Scientist: The target is Cryptic loci regulator 2 N-terminal domain-containing protein, from Aureobasidium pullulans.

Target sequence: MNIAPAPPAPQPPPVPQPQANQVVNIWLSNQNGSNGVGRVPNIVGYLQVLANHPMFAQFLGNLNKSFFDQYGLSFNFQDLPQGYTLWWKARRGNPTNQQGQVQGAFFVYGHPRGRFESASTFAVHVNSMRTGLNCVCRRC

Starting minibinder sequence: MEEFYRSPEGRRFERRFRRVLRDPRFADLRRHFEASIRAARDDPEEYRVVIAFYKDYERDNPELRALA

Predicted complex (target, then binder):
Amino acid sequence: MNIAPAPPAPQPPPVPQPQANQVVNIWLSNQNGSNGVGRVPNIVGYLQVLANHPMFAQFLGNLNKSFFDQYGLSFNFQDLPQGYTLWWKARRGNPTNQQGQVQGAFFVYGHPRGRFESASTFAVHVNSMRTGLNCVCRRC
Amino acid sequence: MEEFYRSPEGRRFERRFRRVLRDPRFADLRRHFEASIRAARDDPEEYRVVIAFYKDYERDNPELRALA
Repeated sequence: MNIAPAPPAPQPPPVPQPQANQVVNIWLSNQNGSNGVGRVPNIVGYLQVLANHPMFAQFLGNLNKSFFDQYGLSFNFQDLPQGYTLWWKARRGNPTNQQGQVQGAFFVYGHPRGRFESASTFAVHVNSMRTGLNCVCRRC
Repeated sequence: MEEFYRSPEGRRFERRFRRVLRDPRFADLRRHFEASIRAARDDPEEYRVVIAFYKDYERDNPELRALA
């Protein structure tokens, strides 16, 4: 006796999804050659962005983008070099973007000669650490 | 009234967050929080910025949410 199955109409198979882009994860805290000396802001109004604050990941994303734009490398930075810390300050007058978010700027402190005021300027210093080449960043 | 510039919502957050920050694991975070609140004490716009900034710590930190 043959049993003819009558399955429900099959769902179409899921469309295969492309794999996520592969990027190289980089822990800057493990890199040799950090010259960070732990300088921090000496005036009020700067908020330290600790590693578990969502703005820390936002800054690392900015650094990833800057590194790709400047050097063509797809890195996913996980942290900052030893002796460096991330800070944020709201712009004067506390302007907001169209989504109501307070606008401000990131600052990277730790370099003995001064702070970095953007991910793009800090990326130059990071690249010299990674490659061991003479640093041409604005602070060195 | 020395604290009338602080919103009731901000003051509720301060009480709750200070309770969470009593845990010694957060001593550095507590110190940064208290310094930031003191610096903003006379400016309602800066107070709002500081409160929003520290609320964001709770969003992504299970350790802080678990103590709240």

Colleague: All structures and binding effects here are computed predictions, not measurements.

Scientist: What does p.Glu46Leu/p.Asp56Lys do? In the binder's third helix, Glu46 grazes target Asn94, and Asp56 rests against target His53 and Pro54.

Colleague: Predicted binding is reduced, and the binder has no reliable placement. Both mutations remove a negative charge, but their effects cannot be separated.

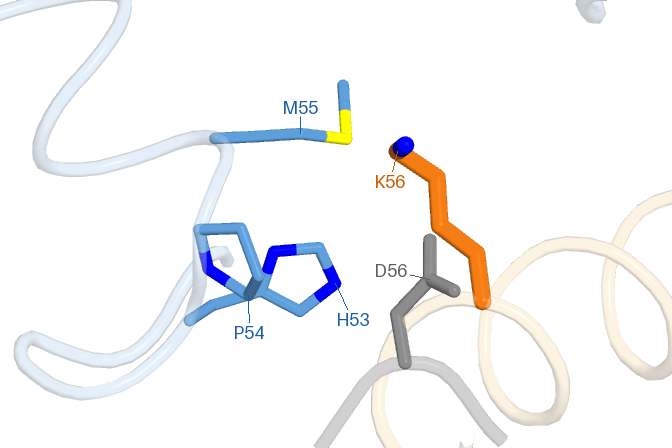
Binder p.Asp56Lys near target His53, Pro54 and Met55, with the old side chain gray, the new one orange and target residues blue. Only one of the repeated predictions is pictured each time, with dashes for its possible hydrogen bonds; the text goes by what most predictions agree on, which may be fewer bonds.

Scientist: And p.His32Gln/p.Phe53Met? Binder His32, in the second helix, hydrogen-bonds to target Gln48. Binder Phe53, in the third, nestles among target Leu47, Val49, His53, Met55 and Trp88.

Colleague: This pair reduces predicted binding and leaves the pose uncertain. Flexible methionine may fill that largely hydrophobic pocket less well than a flat ring, though either mutation could be responsible.

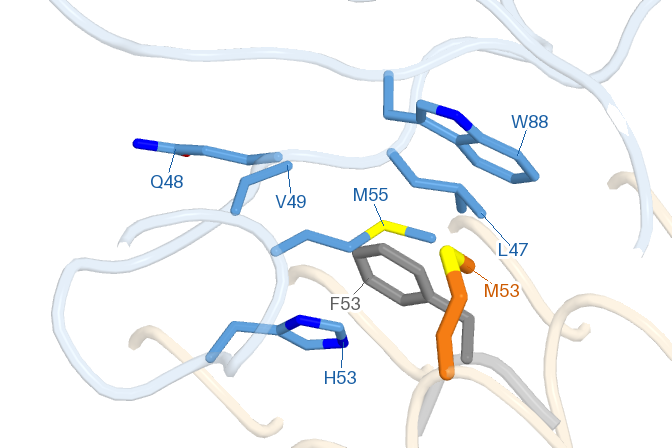
Binder p.Phe53Met overlaid on the parent pose, among target Leu47, Val49, His53, Met55 and Trp88.

Scientist: Binder Tyr54 only brushes target Leu47. What about p.Tyr54Met?

Colleague: Predicted binding is reduced, with no dependable pose. So faint a contact doesn't explain that; the ring might support the binder's own fold.

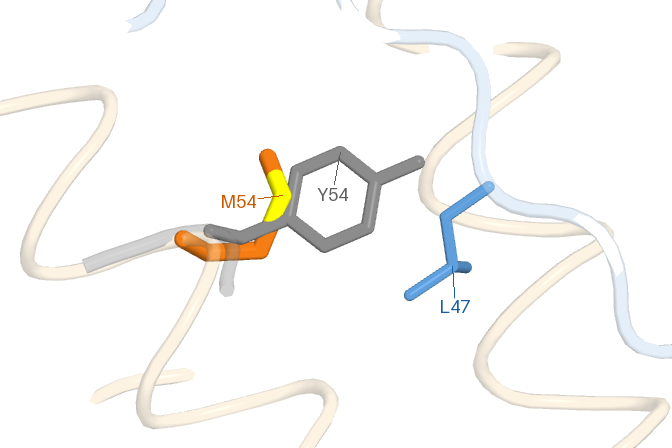
Binder p.Tyr54Met overlaid on the parent pose, near target Leu47.

Scientist: How does p.Asp60Ala fare? Binder Asp60 lies against target Pro54, late in the third helix.

Colleague: It improves predicted binding, and this candidate becomes the parent sequence. Alanine keeps the contact. Its methyl group probably suits the nonpolar proline ring better than a carboxylate, and alanine also favors helices.

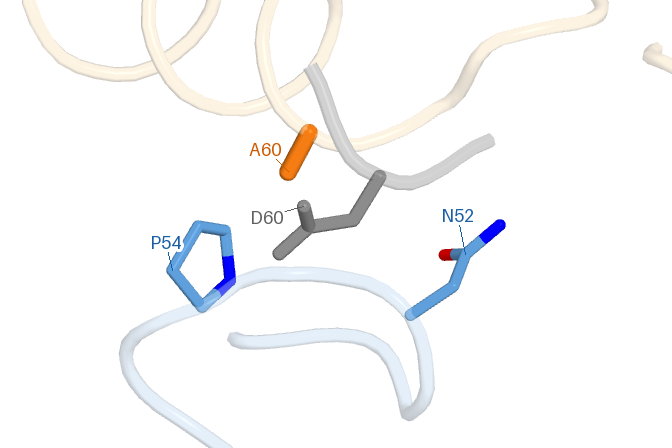
Binder p.Asp60Ala beside target Asn52 and Pro54.

Scientist: Take p.Asp28Ser/p.Val50Ala. Binder Asp28 has no lasting target contact, and binder Val50 skims target Leu47.

Colleague: Predicted binding is greatly reduced, and no clear pose emerges. The contacts offer little explanation, although shrinking the valine could loosen the binder's core.

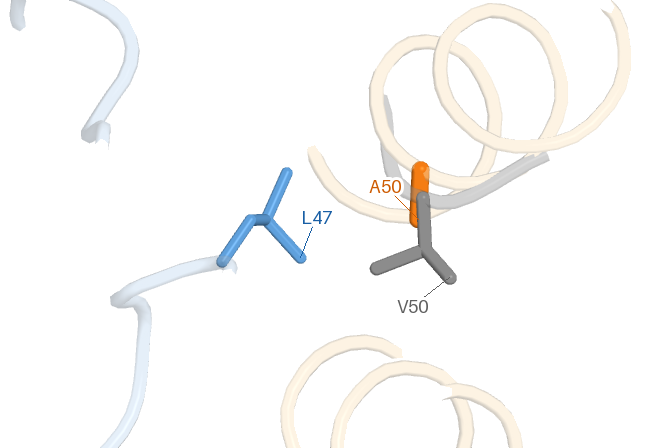
Binder p.Val50Ala near target Leu47.

Scientist: What about p.Glu46Met/p.Val49Asn/p.Ala60Asp? Binder Glu46 now grazes target Gly45, binder Val49 leans on target Trp88 and Ala90, and binder Ala60 meets target Pro54.

Colleague: Together they sharply reduce predicted binding, leaving the placement unresolved. Restoring Asp60 undoes the earlier gain, and polar asparagine probably suits the tryptophan surface poorly, but the share of each is unknown.

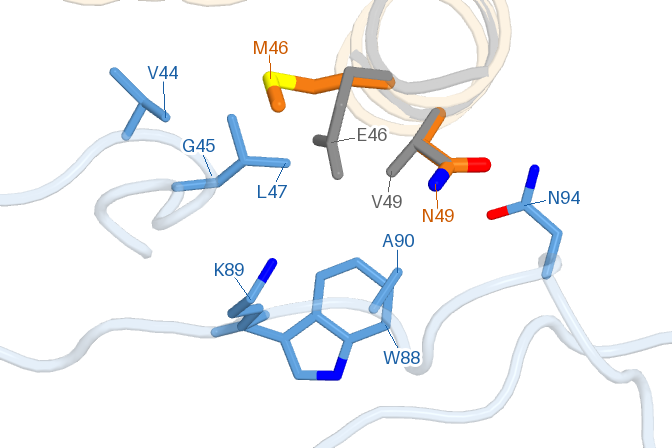
Binder p.Glu46Met/p.Val49Asn overlaid on the parent pose, near target Gly45, Trp88 and Ala90.

Scientist: And p.Phe53Gln by itself, replacing the binder's ring in the pocket around target Leu47, Met55 and Trp88?

Colleague: Predicted binding is greatly reduced, without a trustworthy pose. An amide likely pays to shed its water while replacing little of the ring's hydrophobic contact.

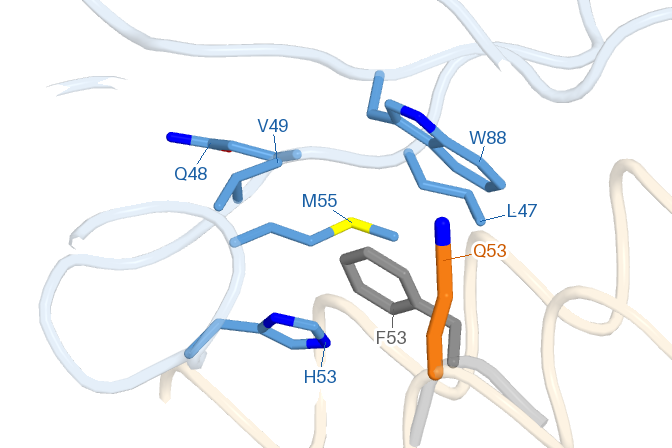
Binder p.Phe53Gln overlaid on the parent pose, among target Leu47, Val49, His53, Met55 and Trp88.

Scientist: Binder Asp23 sits in a loop with no persistent target contact. Does p.Asp23Glu matter?

Colleague: Predicted binding is essentially unchanged, so Asp23 stays. Glutamate keeps the charge and doesn't engage the target either. Elsewhere, binder Asn61 loses its hydrogen bond to target Asn52, at no evident cost.

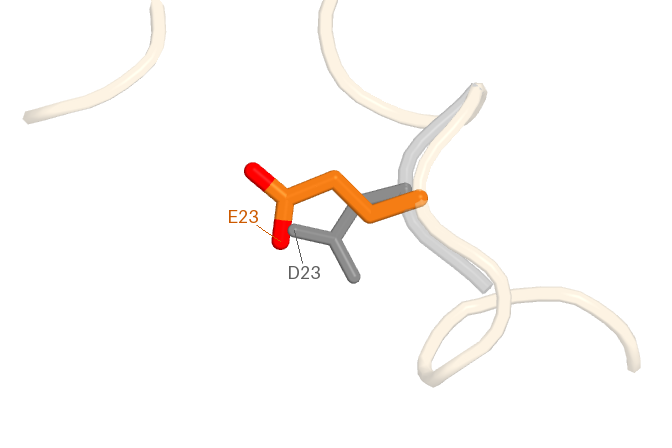
Binder p.Asp23Glu, with the old binder overlaid on the new pose and no target residue close enough to draw.

Scientist: Consider p.Glu46Gly/p.Tyr57Trp. Binder Glu46 brushes target Gly45, while binder Tyr57 lies along target Leu50, Asn52 and His53, hydrogen-bonding to Asn52.

Colleague: The result is reduced predicted binding and an uncertain pose. Glycine may loosen the helix, or tryptophan may be too bulky for that target loop.

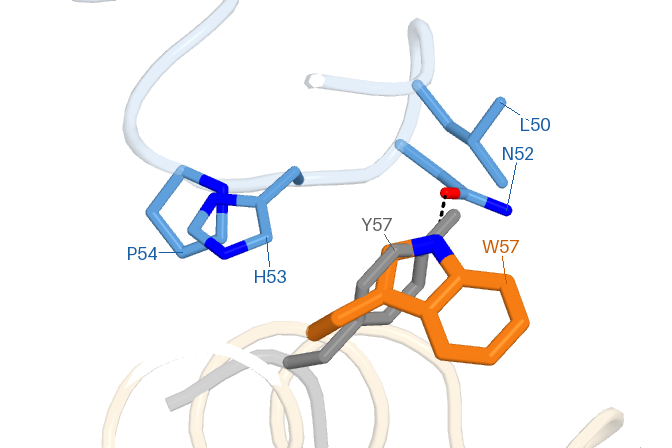
Binder p.Tyr57Trp beside target Leu50, Asn52 and His53.

Scientist: What happens with p.Asp28Pro/p.Phe53Ser? Binder Asp28 makes no regular target contact, whereas Phe53 occupies the target's pocket.

Colleague: Predicted binding is strongly reduced, and the binder finds no convincing position. Serine would leave the pocket mostly empty, and proline could disturb the second helix. Both may contribute.

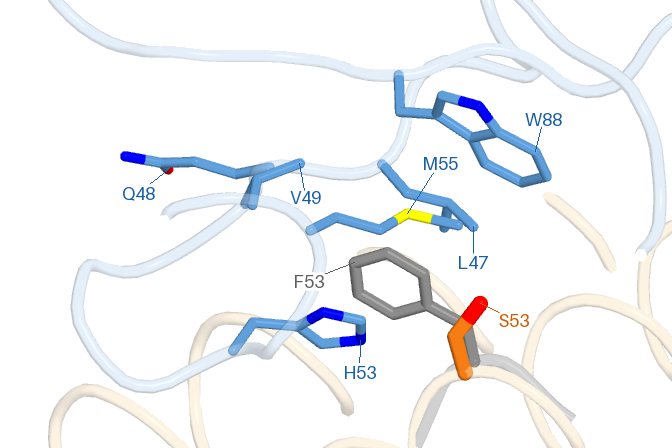
Binder p.Phe53Ser overlaid on the parent pose, among target Leu47, Val49, His53, Met55 and Trp88.

Scientist: And p.Val49Ile, where the binder's valine meets target Trp88 and Ala90?

Colleague: That leaves predicted binding about unchanged, and the parent sequence keeps valine. Isoleucine holds both contacts and also reaches target Val102. Either branched hydrophobic side chain seems to suit this patch.

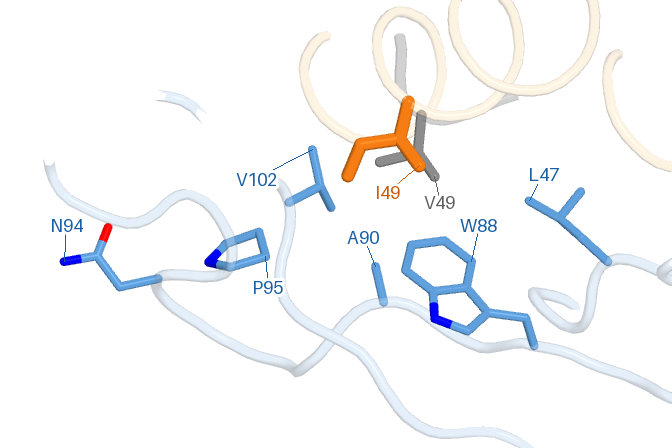
Binder p.Val49Ile near target Trp88, Ala90 and Val102.

Scientist: How about p.Phe53Tyr? It adds a hydroxyl to the binder's ring among target Leu47, Val49, His53, Met55 and Trp88.

Colleague: Predicted binding is reduced. Tyrosine gains hydrogen bonds to the target backbone at Gln48 and Leu50 but loses the Trp88 contact, and binder Asn61 lets go of target Asn52. The new bonds may not repay the cost of burying a hydroxyl and adjusting the fit.

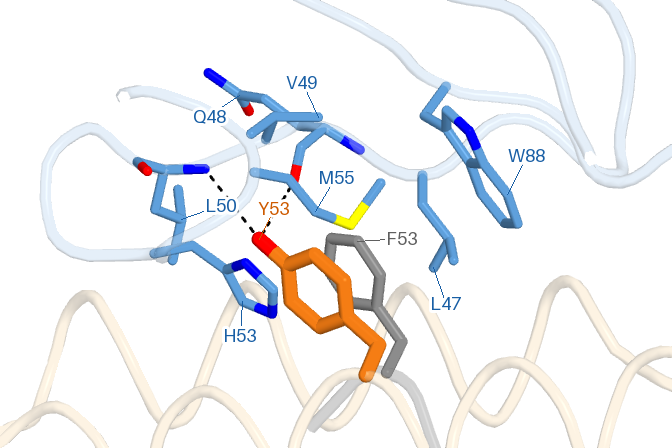
Binder p.Phe53Tyr among target Leu47, Gln48, Leu50, His53 and Trp88.

Scientist: Then p.Glu46Val/p.Phe53Tyr/p.Tyr57Phe? These replace the binder's light touch on target Gly45, its pocket ring, and the tyrosine bonded to target Asn52.

Colleague: Here predicted binding is greatly reduced, with no settled pose. Tyr53 is already unfavorable alone. Valine's poor helix preference or the missing hydroxyl at binder position 57 might add to that.

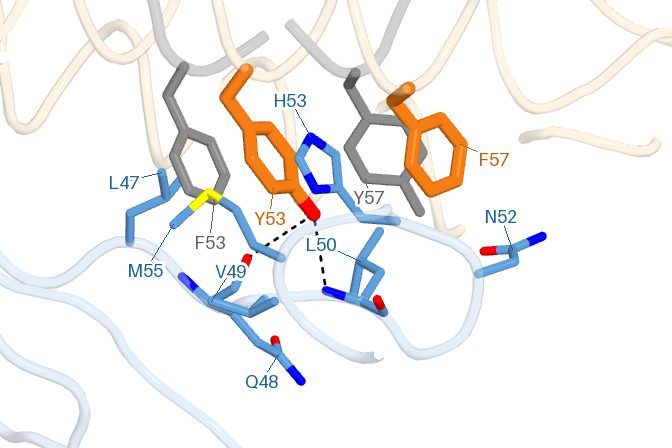
Binder p.Phe53Tyr/p.Tyr57Phe near target Leu47, Leu50, Asn52 and His53.

Scientist: What of p.Arg48Tyr/p.Phe53Met/p.Ala66Glu? Binder Phe53 fills the pocket, while Arg48 in the third helix and Ala66 in the fourth have no stable target contacts.

Colleague: They reduce predicted binding, and the binder docks differently. Its Tyr48 meets target Phe107 and Glu117, its Met53 meets target Arg91 and Gln103, and its Glu66 stays free. Losing the ring may release the original pose, though three mutations blur the cause.

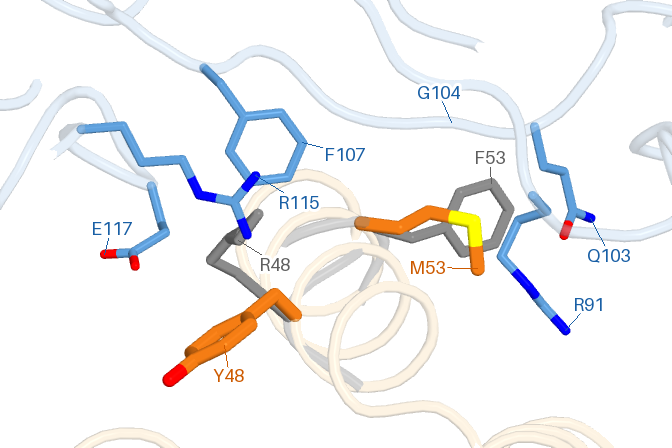
Binder p.Arg48Tyr/p.Phe53Met near target Arg91, Gln103, Phe107 and Glu117, with the old binder overlaid on the new pose.

Scientist: In the binder's second helix, Asp28 has no lasting partner, His32 bonds to target Gln48 and touches Leu50, and Ser36 grazes target Leu47. What does p.Asp28Glu/p.His32Asn/p.Ser36His do?

Colleague: Predicted binding is greatly improved, making this the parent sequence. Binder Glu28 just reaches target Leu50, and binder Asn32 keeps that leucine contact but drops the Gln48 bond. Binder His36 lies against target Ile43 and Leu47 and hydrogen-bonds to the target backbone at Tyr46 and Gln48. Binder Asn61 loses touch with target Asn52. Histidine's reach and two ring nitrogens plausibly explain the gain, but no candidate isolates it.

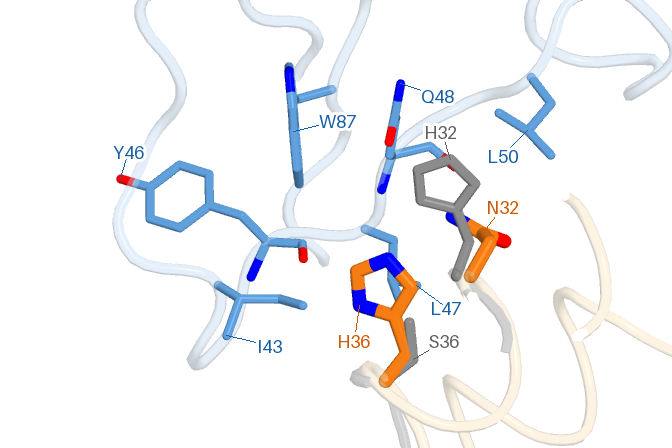
Binder p.His32Asn/p.Ser36His beside target Ile43, Tyr46, Leu47, Gln48 and Leu50.

Scientist: Binder Asp56 now only skims target His53 and Pro54. What about p.Asp56Gly?

Colleague: Predicted binding is effectively unchanged, so Asp56 remains. Glycine skims the same residues, suggesting that the aspartate side chain adds little. Elsewhere, binder Leu29 gains contact with target Leu50, and binder Tyr57 bonds to that leucine's backbone.

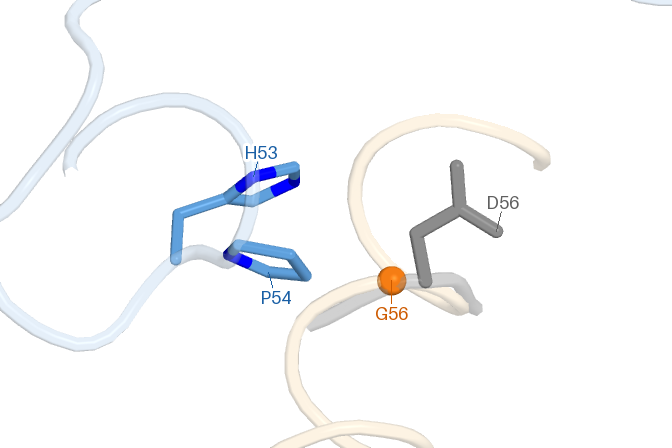
Binder p.Asp56Gly near target His53 and Pro54.

Scientist: And p.Glu45Asn/p.Tyr57Leu? In the binder's third helix, Glu45 forms a salt bridge with target Arg92, and Tyr57 lies along target Leu50, Asn52 and His53.

Colleague: The pair improves predicted binding and is carried forward. The salt bridge goes, and binder Asn45 merely brushes target Asn94. Binder Leu57 touches only target His53, while binder Leu29 gains contact with target Leu50. These contacts don't readily explain the gain. A smaller, helix-friendly leucine may let the binder settle closer, but neither mutation can be credited alone.

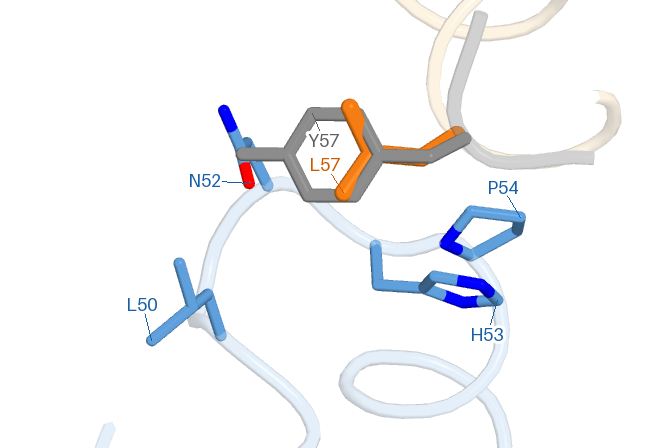
Binder p.Tyr57Leu near target Leu50, Asn52 and His53.

Scientist: Which design is best overall?

Colleague: That one, carrying p.Asp28Glu/p.His32Asn/p.Ser36His/p.Glu45Asn/p.Tyr57Leu/p.Asp60Ala. Its predicted binding is greatly improved over the start, and its interface is modelled with confidence.

Final sequence: MEEFYRSPEGRRFERRFRRVLRDPRFAELRRNFEAHIRAARDDPNEYRVVIAFYKDLERANPELRALA

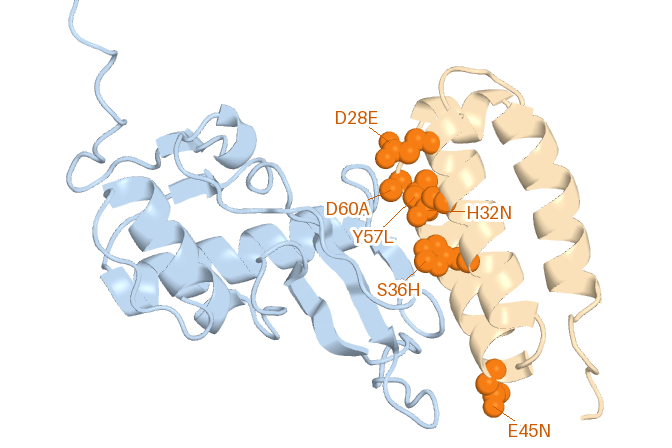
The final complex, with the target pale blue, the binder pale orange and side chains that differ from the start as orange spheres.

Scientist: So what does this target want from a binder?

Colleague: The predictions favor phenylalanine at binder position 53, against target Leu47, Val49, His53 and Met55. Valine or isoleucine at 49 suits target Trp88 and Ala90, and alanine at 60 suits target Pro54 better than aspartate. From the second helix, binder Glu28, Leu29 and Asn32 gather around target Leu50, while binder His36 bonds to the target backbone and joins Ala39 against target Ile43. Binder Leu57 meets target His53, and binder Asn61 bonds to the backbone of target Asn52. Support for the new residues at 28, 32, 36, 45 and 57 comes only from combinations.

The predictions argue against replacing binder Phe53, even with tyrosine, or swapping binder Tyr54 for methionine. More tentatively, they disfavor a polar residue at 49, a smaller one at 50, tryptophan at 57 and replacing Glu46. An added hydrogen bond or a retained salt bridge does not by itself mean better predicted binding.